# Nanobody substitutions against an Actinomycetospora alpha/beta fold hydrolase

Target, the hydrolase or possibly one domain of it: MLAHSRSGNGEPLILVHGITHRRQGWDTVTPYLEPEHEVIAVDLPGHGESQDVAADFDGSISYLVDAVEELARDLGLERWHVAGNSLGGLIALELAARGGVSSATALSPGGFWSPVGRLWARTVLGGASALLKRMSPEQLDRALASSAGRAALTGLIVAHPGRQDPAVLAADLQGLARPRDGFATMLAALDRWTVPRRSDVPTMVAWGNRDYLLPRAQIRRLRTVLPDAHVVVLPGCGHIPMADDPALVAEVILGNARLARR

Starting nanobody, numbered sequentially along the chain: QVQLQESGGGLVQAGGSLRLSCAASGSIDIIIWRGWYRQAPGKEREFVAGIRSTNVTEYADSVKGRFTISRDNDTVYLQMNSLKPEDTAVYYCAANSLTFEGTFKRYDYWGQGTQVTVSS

Modelled complex:
Amino acid sequence: MLAHSRSGNGEPLILVHGITHRRQGWDTVTPYLEPEHEVIAVDLPGHGESQDVAADFDGSISYLVDAVEELARDLGLERWHVAGNSLGGLIALELAARGGVSSATALSPGGFWSPVGRLWARTVLGGASALLKRMSPEQLDRALASSAGRAALTGLIVAHPGRQDPAVLAADLQGLARPRDGFATMLAALDRWTVPRRSDVPTMVAWGNRDYLLPRAQIRRLRTVLPDAHVVVLPGCGHIPMADDPALVAEVILGNARLARR
Amino acid sequence: QVQLQESGGGLVQAGGSLRLSCAASGSIDIIIWRGWYRQAPGKEREFVAGIRSTNVTEYADSVKGRFTISRDNDTVYLQMNSLKPEDTAVYYCAANSLTFEGTFKRYDYWGQGTQVTVSS
């Protein structure tokens, strides 16, 4: 069973993080959701406190989607909503395409890139990992102690590095600084990621206007591929909008989930 | 495309109560905030109360403890108790939403207003 946090009351809502991240990336959003939903934040295989990926893991999205569905079955969930960021956003959209969820919200989902955009994302993630691997814990803590250091290390992924808690950022960066089995495989597999072409449930895609890892220009391809999705731009948010404007993120997730009840 | 329709205004004696309603209609927009502003003759429009889609509320100091804002999915309510003559104004419903199509826009929507008159 995937590691997960569980809180709140109401219709189940699973929250899925992005590549190298962890379920605690949702901690700032969860309190807004708890009055209306049973909130379940998960660690994907090879992330956080969950098990490593299988030895034969090939980087496929379907492997990760299957793991989230298995968790939902193990928890006895029959009708549930999903929201995800980046890799987790693509997982959310794939779950919607399978028809097993009541609504799906994707925050800056992966997979809608051009070949240049894919190379950019791979280079930034790989380069950040290479840099962070060379830093001692003390060097990382020192770098994150200043607003300038937070901007240098996280400015491509959050819009407001100066507002971030240095200890939280240090924990969030561990997936890049000390990558687990499967990270290199996922990075290599970006070329093979596919995206869903339909959804029969309320589907929301929200994109930060300051996302410099997956620039919002990718919305153009998303609209072509998934024309039934409702698409919004999040002002003042980067690639991880949960860090920049958690109230707004919650409002988007709640708004989309409420459409499913109508 | 959001349309806001106020109701519940009227004439009431000081100390009385009124309940204003604001119904929102329109397709597909995600409404993230709704609230009330008011404008007395010769004064600027001022904030009264607001509610986020997360149910977080806020109030102007002049109405705290007397007014309560609440919502269901389609309608926002303003319960106004212990009304005073200085509460006399046109009350406007307002909303912010995130709009479709990948545009970086947030639209402010306004109702036509409803008159509240509090006699001494």
């Amino acid at each position: 069973m995937l590691a997960h946090s569980r809180s709140g009351n109401g219709e189940p809502l699973i929250l899925v993080h992005g590549i190298t991240h962890r379920r605690q990336g949702w901690d700032t959003v969860t309190p807004y959701l708890e009055p209306e939903h049973e909130v379940i934040a998960v660690d994907l295989p090879g992330h956080g406190e969950s098990q490593d990926v299988a030895a034969d893991f090939d980087g496929s999205i379907s492997y990760l989607v299957d793991a989230v569905e298995e968790l939902a079955r193990d928890l006895g969930l029959e009708r549930w909503h999903v929201a995800g960021n980046s890799l987790g956003g693509l997982i959310a959209l794939e779950l919607a395409a399978r028809g097993g969820v009541s609504s799906a919200t994707a925050l800056s989902p992966g997979g809608f890139w051009s070949p240049v955009g894919r190379l950019w994302a791979r280079t930034v993630l790989g380069g950040a990992s290479a840099l962070l691997k060379r830093m001692s814990p003390e060097q990382l803590d020192r770098a994150l102690a200043s607003s300038a250091g937070r901007a240098a290390l996280t400015g491509l992924i959050v819009a407001h590095p100066g507002r971030q808690d240095p200890a939280v950022l240090a924990a969030d960066l561990q997936g890049l600084a000390r990558p687990r089995d499967g990270f290199a495989t996922m990075l290599a597999a970006l070329d093979r990621w596919t995206v869903p072409r339909r959804s029969d449930v309320p589907t929301m895609v929200a994109w930060g206007n300051r996302d410099y890892l997956l620039p919002r220009a990718q919305i153009r391809r998303l609209r072509t591929v998934l024309p039934d999705a409702h698409v919004v731009v999040l002002p003042g948010c980067g690639h991880i909008p949960m860090a920049d404007d958690p109230a707004l993120v919650a409002e988007v997730i709640l708004g989309n989930a409420r459409l499913a009840r109508r | 495309q959001v349309q806001l329709q106020e109701s519940g205004g009227g004439l009431v004696q000081a100390g009385g109560s009124l309940r204003l309603s604001c119904a929102a209609s329109g397709s597909i927009d995600i409404i993230i905030w709704r609230g009330w502003y008011r404008q007395a003759p010769g004064k600027e429009r001022e904030f009264v109360a607001g509610i986020r889609s997360t149910n977080v509320t806020e109030y102007a100091d002049s109405v705290k403890g007397r007014f309560t804002i609440s919502r269901d999915n389609d309608t926002v309510y303003l319960q106004m108790n212990s009304l005073k003559p200085e509460d006399t104004a046109v009350y406007y419903c307002a909303a912010n939403s995130l709009t479709f199509e990948g545009t970086f826009k947030r639209y402010d929507y306004w109702g036509q207003g409803t008159q509240v008159t509090v006699s001494s």

All structures and binding outcomes here were computed by a predictive model, not measured.

## Trial 1

It seemed that I32->N, S53->Q and F100->D, placed in the starting design, were unfavorable to predicted binding. In CDR1, I32 had rested against target E251, while S53 in CDR2 had a backbone hydrogen bond to target R258 and F100 in CDR3 grazed target V231. The variant could not be placed reliably, perhaps because two hydrophobic side chains became polar.

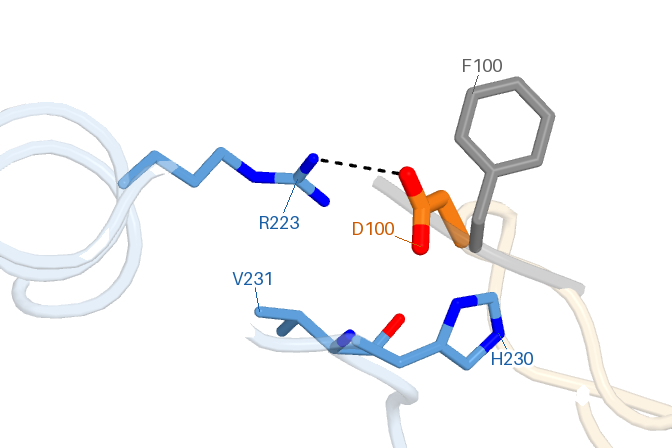
F100->D near target R223, H230 and V231, with the old side chain gray, the new one orange and target residues blue. These views use one predicted model apiece and draw its polar contacts as dashes; the discussion ignores those that don't recur across predictions.

## Trial 2

Upon I28->T, T54->V and T99->L, the complex was predicted to form more readily, and this became the running best. V54 kept threonine's contacts with target Y32 and E251 and added A250, suggesting that a methyl suited this helical patch better than a hydroxyl. The gain came despite lost backbone hydrogen bonds from binder positions 28 and 53 to target H230 and R258. L99 made no lasting contact.

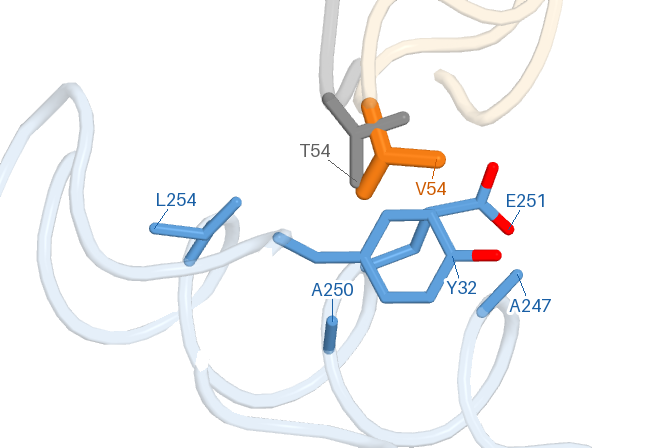
T54->V beside target Y32, A250 and E251.

## Trial 3

For the binder, the S53->Q, V54->N and G102->Y variant sharply reduced predicted affinity. No dependable pose emerged. Binder S53 and G102 had made little or no contact, so a plausible cause was a polar amide replacing valine against target Y32 and A250.

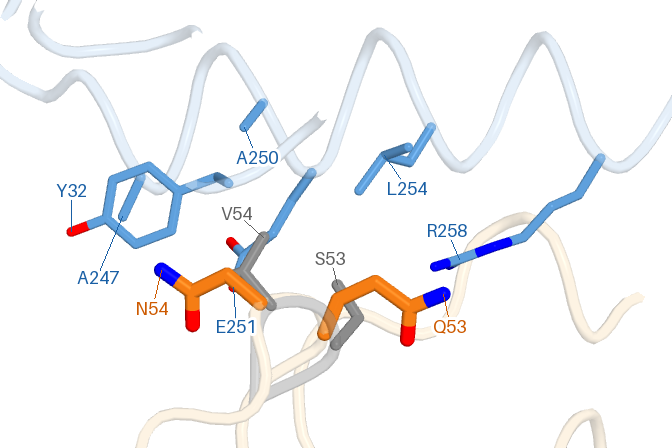
V54->N and S53->Q laid onto the earlier pose, near target Y32, A250, E251 and R258.

## Trial 4

In a word, the prediction for I32->T, S53->N and F100->P was worse, and by a wide margin. The binder's placement became uncertain. Threonine put a hydroxyl where isoleucine had met target E251, and proline may have distorted CDR3 near target R223 and V231.

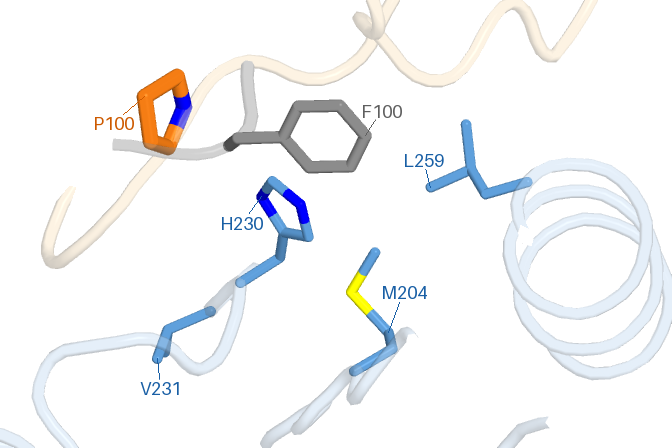
F100->P near target H230 and V231.

## Trial 5

It seemed that I30->S and V54->F were strongly unfavorable to predicted binding. The model found no convincing pose. Serine gave up the hydrophobic bulk that had covered target M204 and G255, while phenylalanine may have been too large for the space by target Y32 and A250.

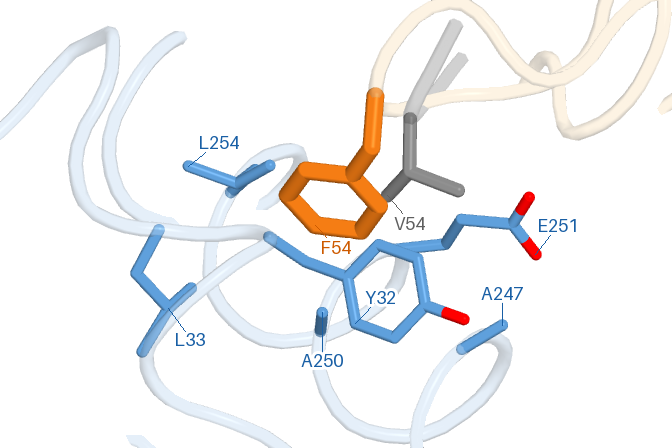
V54->F laid onto the earlier pose, near target Y32, A250 and E251.

## Trial 6

Upon I32->M and R52->Y, the modelled complex formed far less readily, with no trustworthy pose. Both binder positions had engaged target E251, I32 by packing and R52, in CDR2, through a salt bridge. Methionine remained hydrophobic, so tyrosine's lack of charge was the likelier problem.

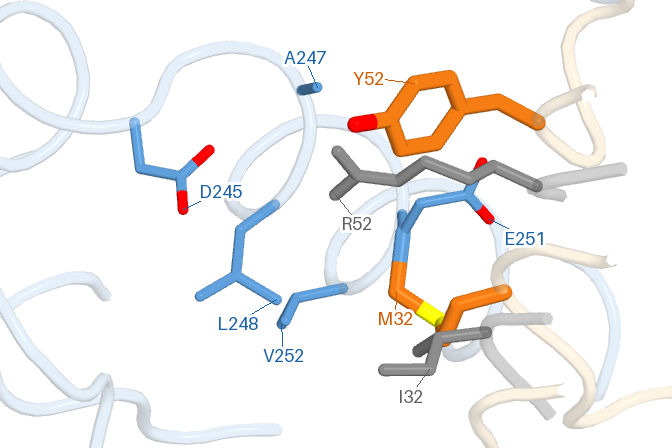
R52->Y and I32->M around target D245, L248 and E251.

## Trial 7

For the binder, the R52->K, L98->H and F104->E variant greatly lowered predicted affinity and left the pose unresolved. Lysine kept the charge facing target E251, though not arginine's forked hydrogen-bonding group. In CDR3, polar residues replaced L98 against target V232 and F104 against target V233 and P235, so lysine could not be judged alone.

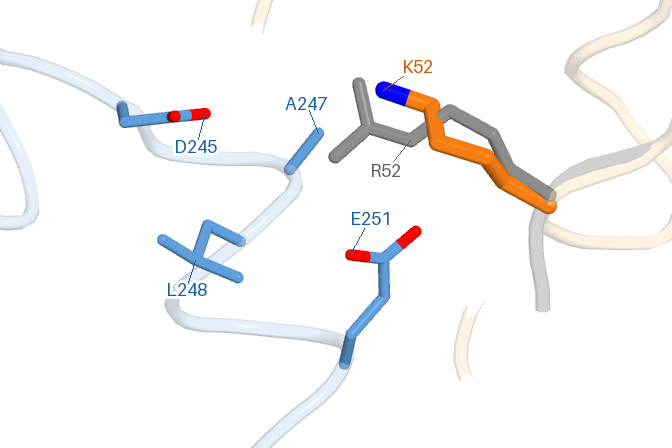
R52->K laid onto the earlier pose, near target D245 and E251.

## Trial 8

The one-word prediction for I30->L and V56->I was better, and both joined the running best. L30 traded target M204 for L259 while staying against G255, where the missing side chain leaves room on the helix. The longer I56 turned a glancing contact with target Y32 into packing. Binder D29 also gained contact with target L259 and a salt bridge to R262. Either substitution may have refined the fit.

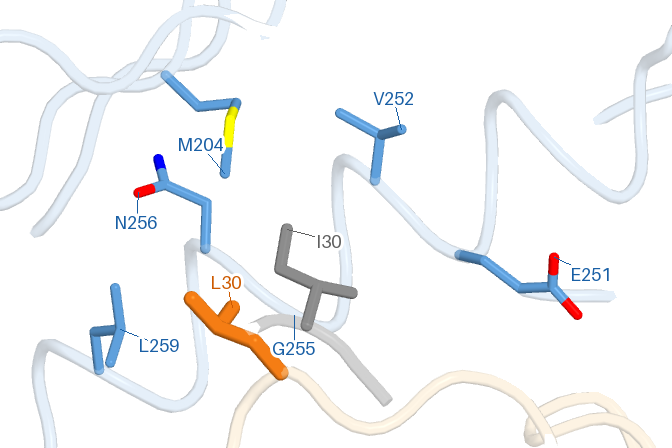
I30->L among target M204, G255 and L259.

## Trial 9

It seemed that T57->I, L98->P and Y107->N were highly unfavorable to predicted binding. No reliable pose remained. Of the three binder residues, only L98 had steadily touched the target, at V252. Proline may have removed that contact and bent CDR3.

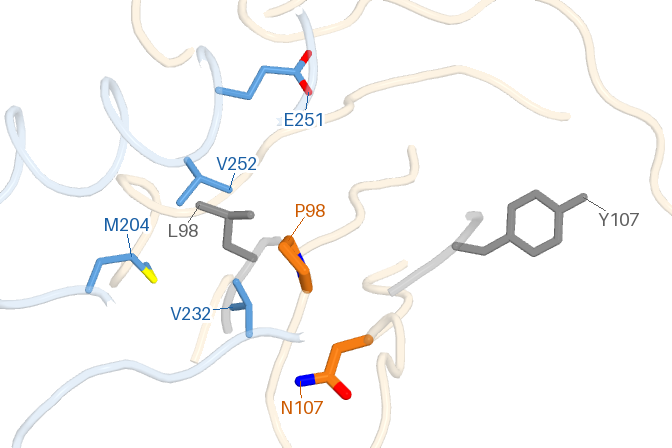
L98->P and Y107->N, with target V232 and V252.

## Trial 10

Upon R52->Y and I56->V, the complex was predicted to form much less readily, and its arrangement was uncertain. V56 had been tolerated in earlier designs, although it reached target Y32 less well. That pointed mainly to the loss of the salt bridge between binder R52 and target E251.

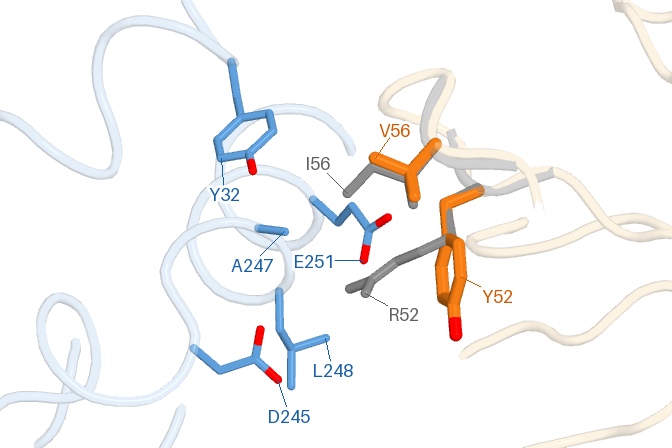
R52->Y and I56->V laid onto the earlier pose, near target Y32 and E251.

## Trial 11

For the binder, the S27->Q and R52->Y variant cut predicted affinity steeply. Binder S27 had only brushed target R262, whereas R52 had paired with target E251. As with each earlier tyrosine at this position, the model could not settle on a pose, which again implicated the missing arginine.

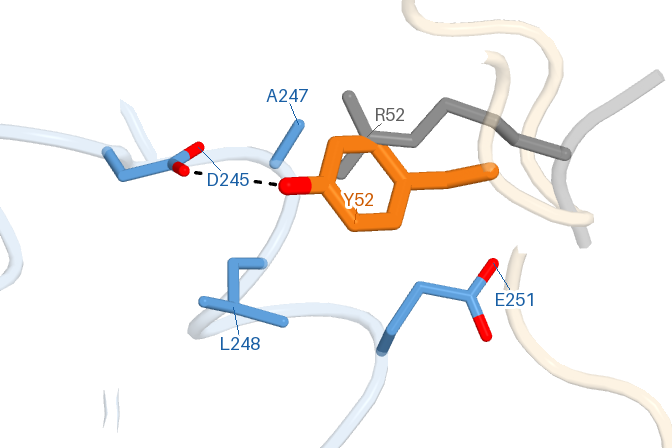
R52->Y near target D245 and E251.

## Trial 12

Summed up briefly, R52->G, I56->F and L99->T were predicted to be far worse. No credible pose was found. Glycine removed both charge and packing at target E251, suggesting that tyrosine's bulk had not been the whole problem. Phenylalanine may also have crowded target Y32, while binder L99 had merely skimmed target H230.

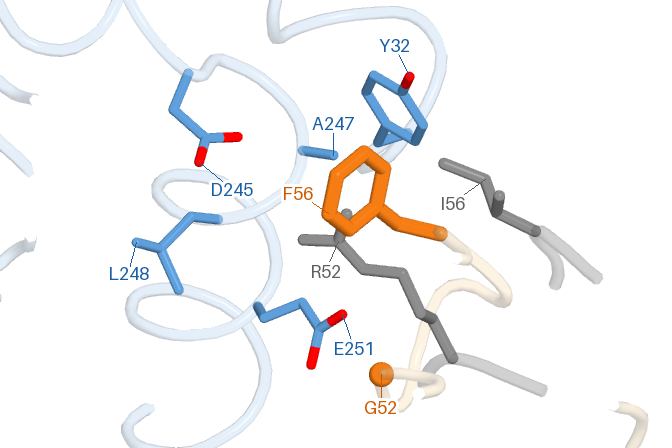
R52->G and I56->F near target Y32, D245 and E251.

## Trial 13

It seemed that S27->W, L98->T and L99->R were very unfavorable to predicted binding. The pose shifted, and T98 only grazed target M204, V231 and V232 where leucine had sat against V252. W27 found no steady partner, and R99 stayed marginal at target H230. New contacts, including a salt bridge from binder E101 to target R223, did not offset what was probably a loss of hydrophobic anchoring.

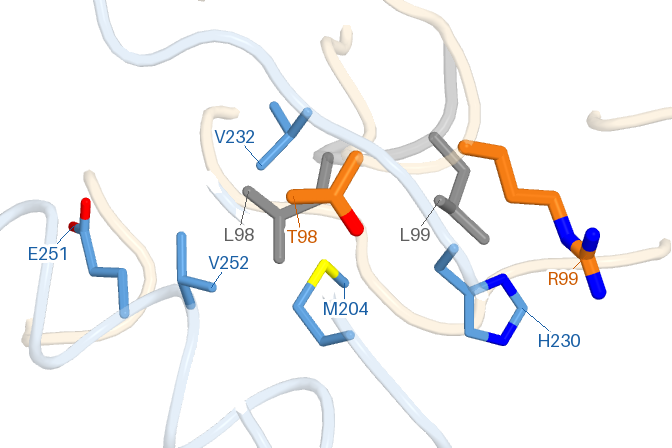
L98->T and L99->R near target H230, V232 and V252.

## Trial 14

Upon L30->F and L98->Y, the modelled complex formed less readily. F30 reached target M204 and kept L259 but left G255, while Y98 lost target V252 and found nothing stable in its place. Aromatic rings may have fitted this surface less well than leucines.

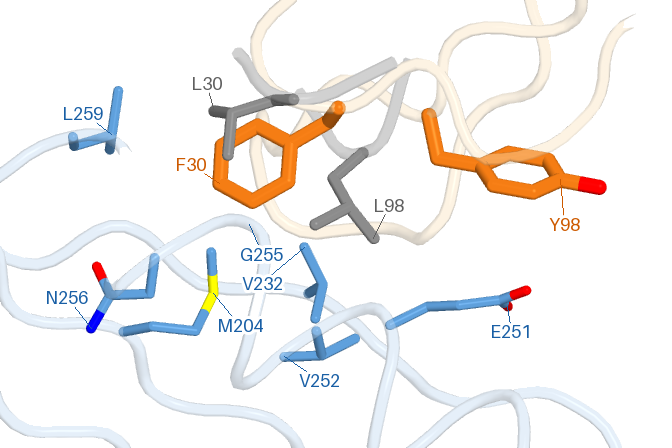
L30->F and L98->Y near target M204, V252, G255 and L259.

## Trial 15

For the binder, the L30->V, I32->L and S53->I variant reduced predicted affinity. L32 still met target E251, and I53 gained packing with target E251, L254 and R258. However, the shorter V30 exchanged target L259 for M204, and binder D29 lost its hold on target L259 and R262. Those losses may have outweighed the added contacts.

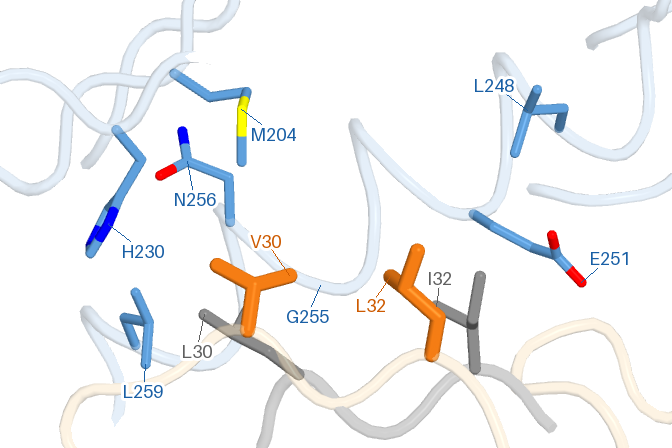
L30->V and I32->L near target M204, E251, G255 and L259.

## Trial 16

In a word, the prediction for D29->E and I32->A was neutral, and the running best was unchanged. E29 lay against target R258 and L259 without the salt bridge to R262. A32 still touched target E251, and binder F100 gained contact with target V232. Neither that salt bridge nor a large side chain at binder position 32 appeared essential.

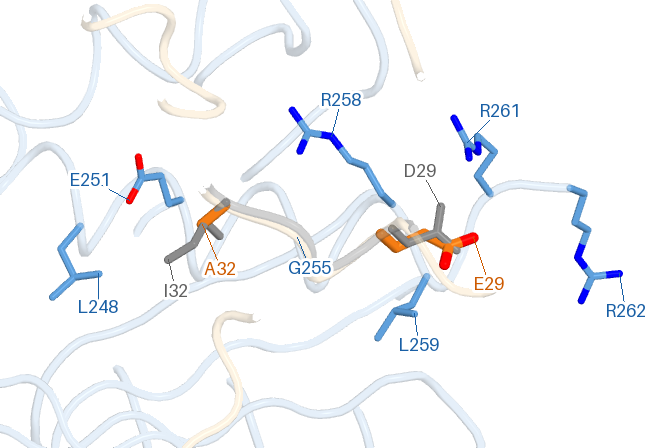
D29->E and I32->A near target E251, R258, L259 and R262.

## Trial 17

It seemed that D29->A, L99->V and G102->D were strongly favorable to predicted binding, and they entered the running best. Where leucine had hardly reached target H230, V99 formed a backbone-to-backbone hydrogen bond with target V233 and rested against P235. Valine favors an extended backbone, which may have helped CDR3 align with this strand. Binder L98 and F100 gained packing with target V232, and E101 with target I219. A29 kept target L259 without the salt bridge to R262, and D102 only brushed target R223. No substitution was tested alone.

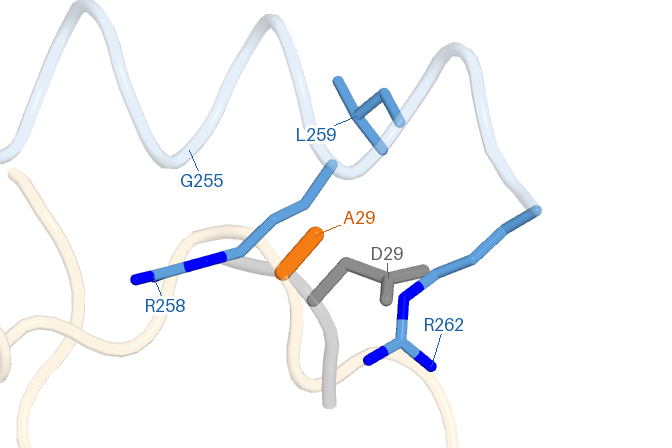
D29->A near target R258, L259 and R262.

## What the target wants from a binder

The best design overall came from trial 17 and was predicted to bind far better than the start, with a confidently modelled interface. It carried I28->T, D29->A, I30->L, T54->V, V56->I, T99->V and G102->D.

Final sequence: QVQLQESGGGLVQAGGSLRLSCAASGSTALIIWRGWYRQAPGKEREFVAGIRSVNITEYADSVKGRFTISRDNDTVYLQMNSLKPEDTAVYYCAANSLVFEDTFKRYDYWGQGTQVTVSS

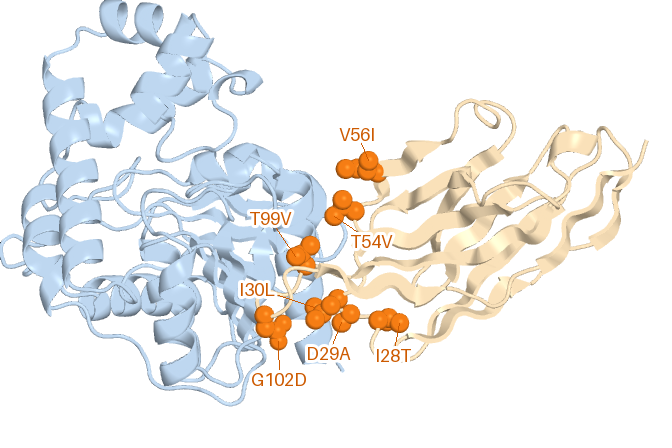
The final complex, with the target pale blue, the binder pale orange and side chains that differ from the start as orange spheres.

The predictions favored arginine at binder position 52, which finally formed salt bridges with target D245 and E251. Around it they favored aliphatic side chains: L30 against target M204, G255 and L259, V54 and I56 against target Y32, and L98 against target V232 and V252. Binder position 32 tolerated alanine, and position 29 needed no charge.

They also favored a CDR3 lying along the target strand, with backbone hydrogen bonds from binder V99 and E101 to target V233 and V231, respectively. Binder F100 covered target V232, and E101 paired with target R223.

The predictions disfavored variants that replaced R52, put polar or aromatic residues at binder positions 30, 54 or 98, made position 32 polar, or introduced proline into CDR3. Every trial combined substitutions, so these preferences for individual positions remained inferences.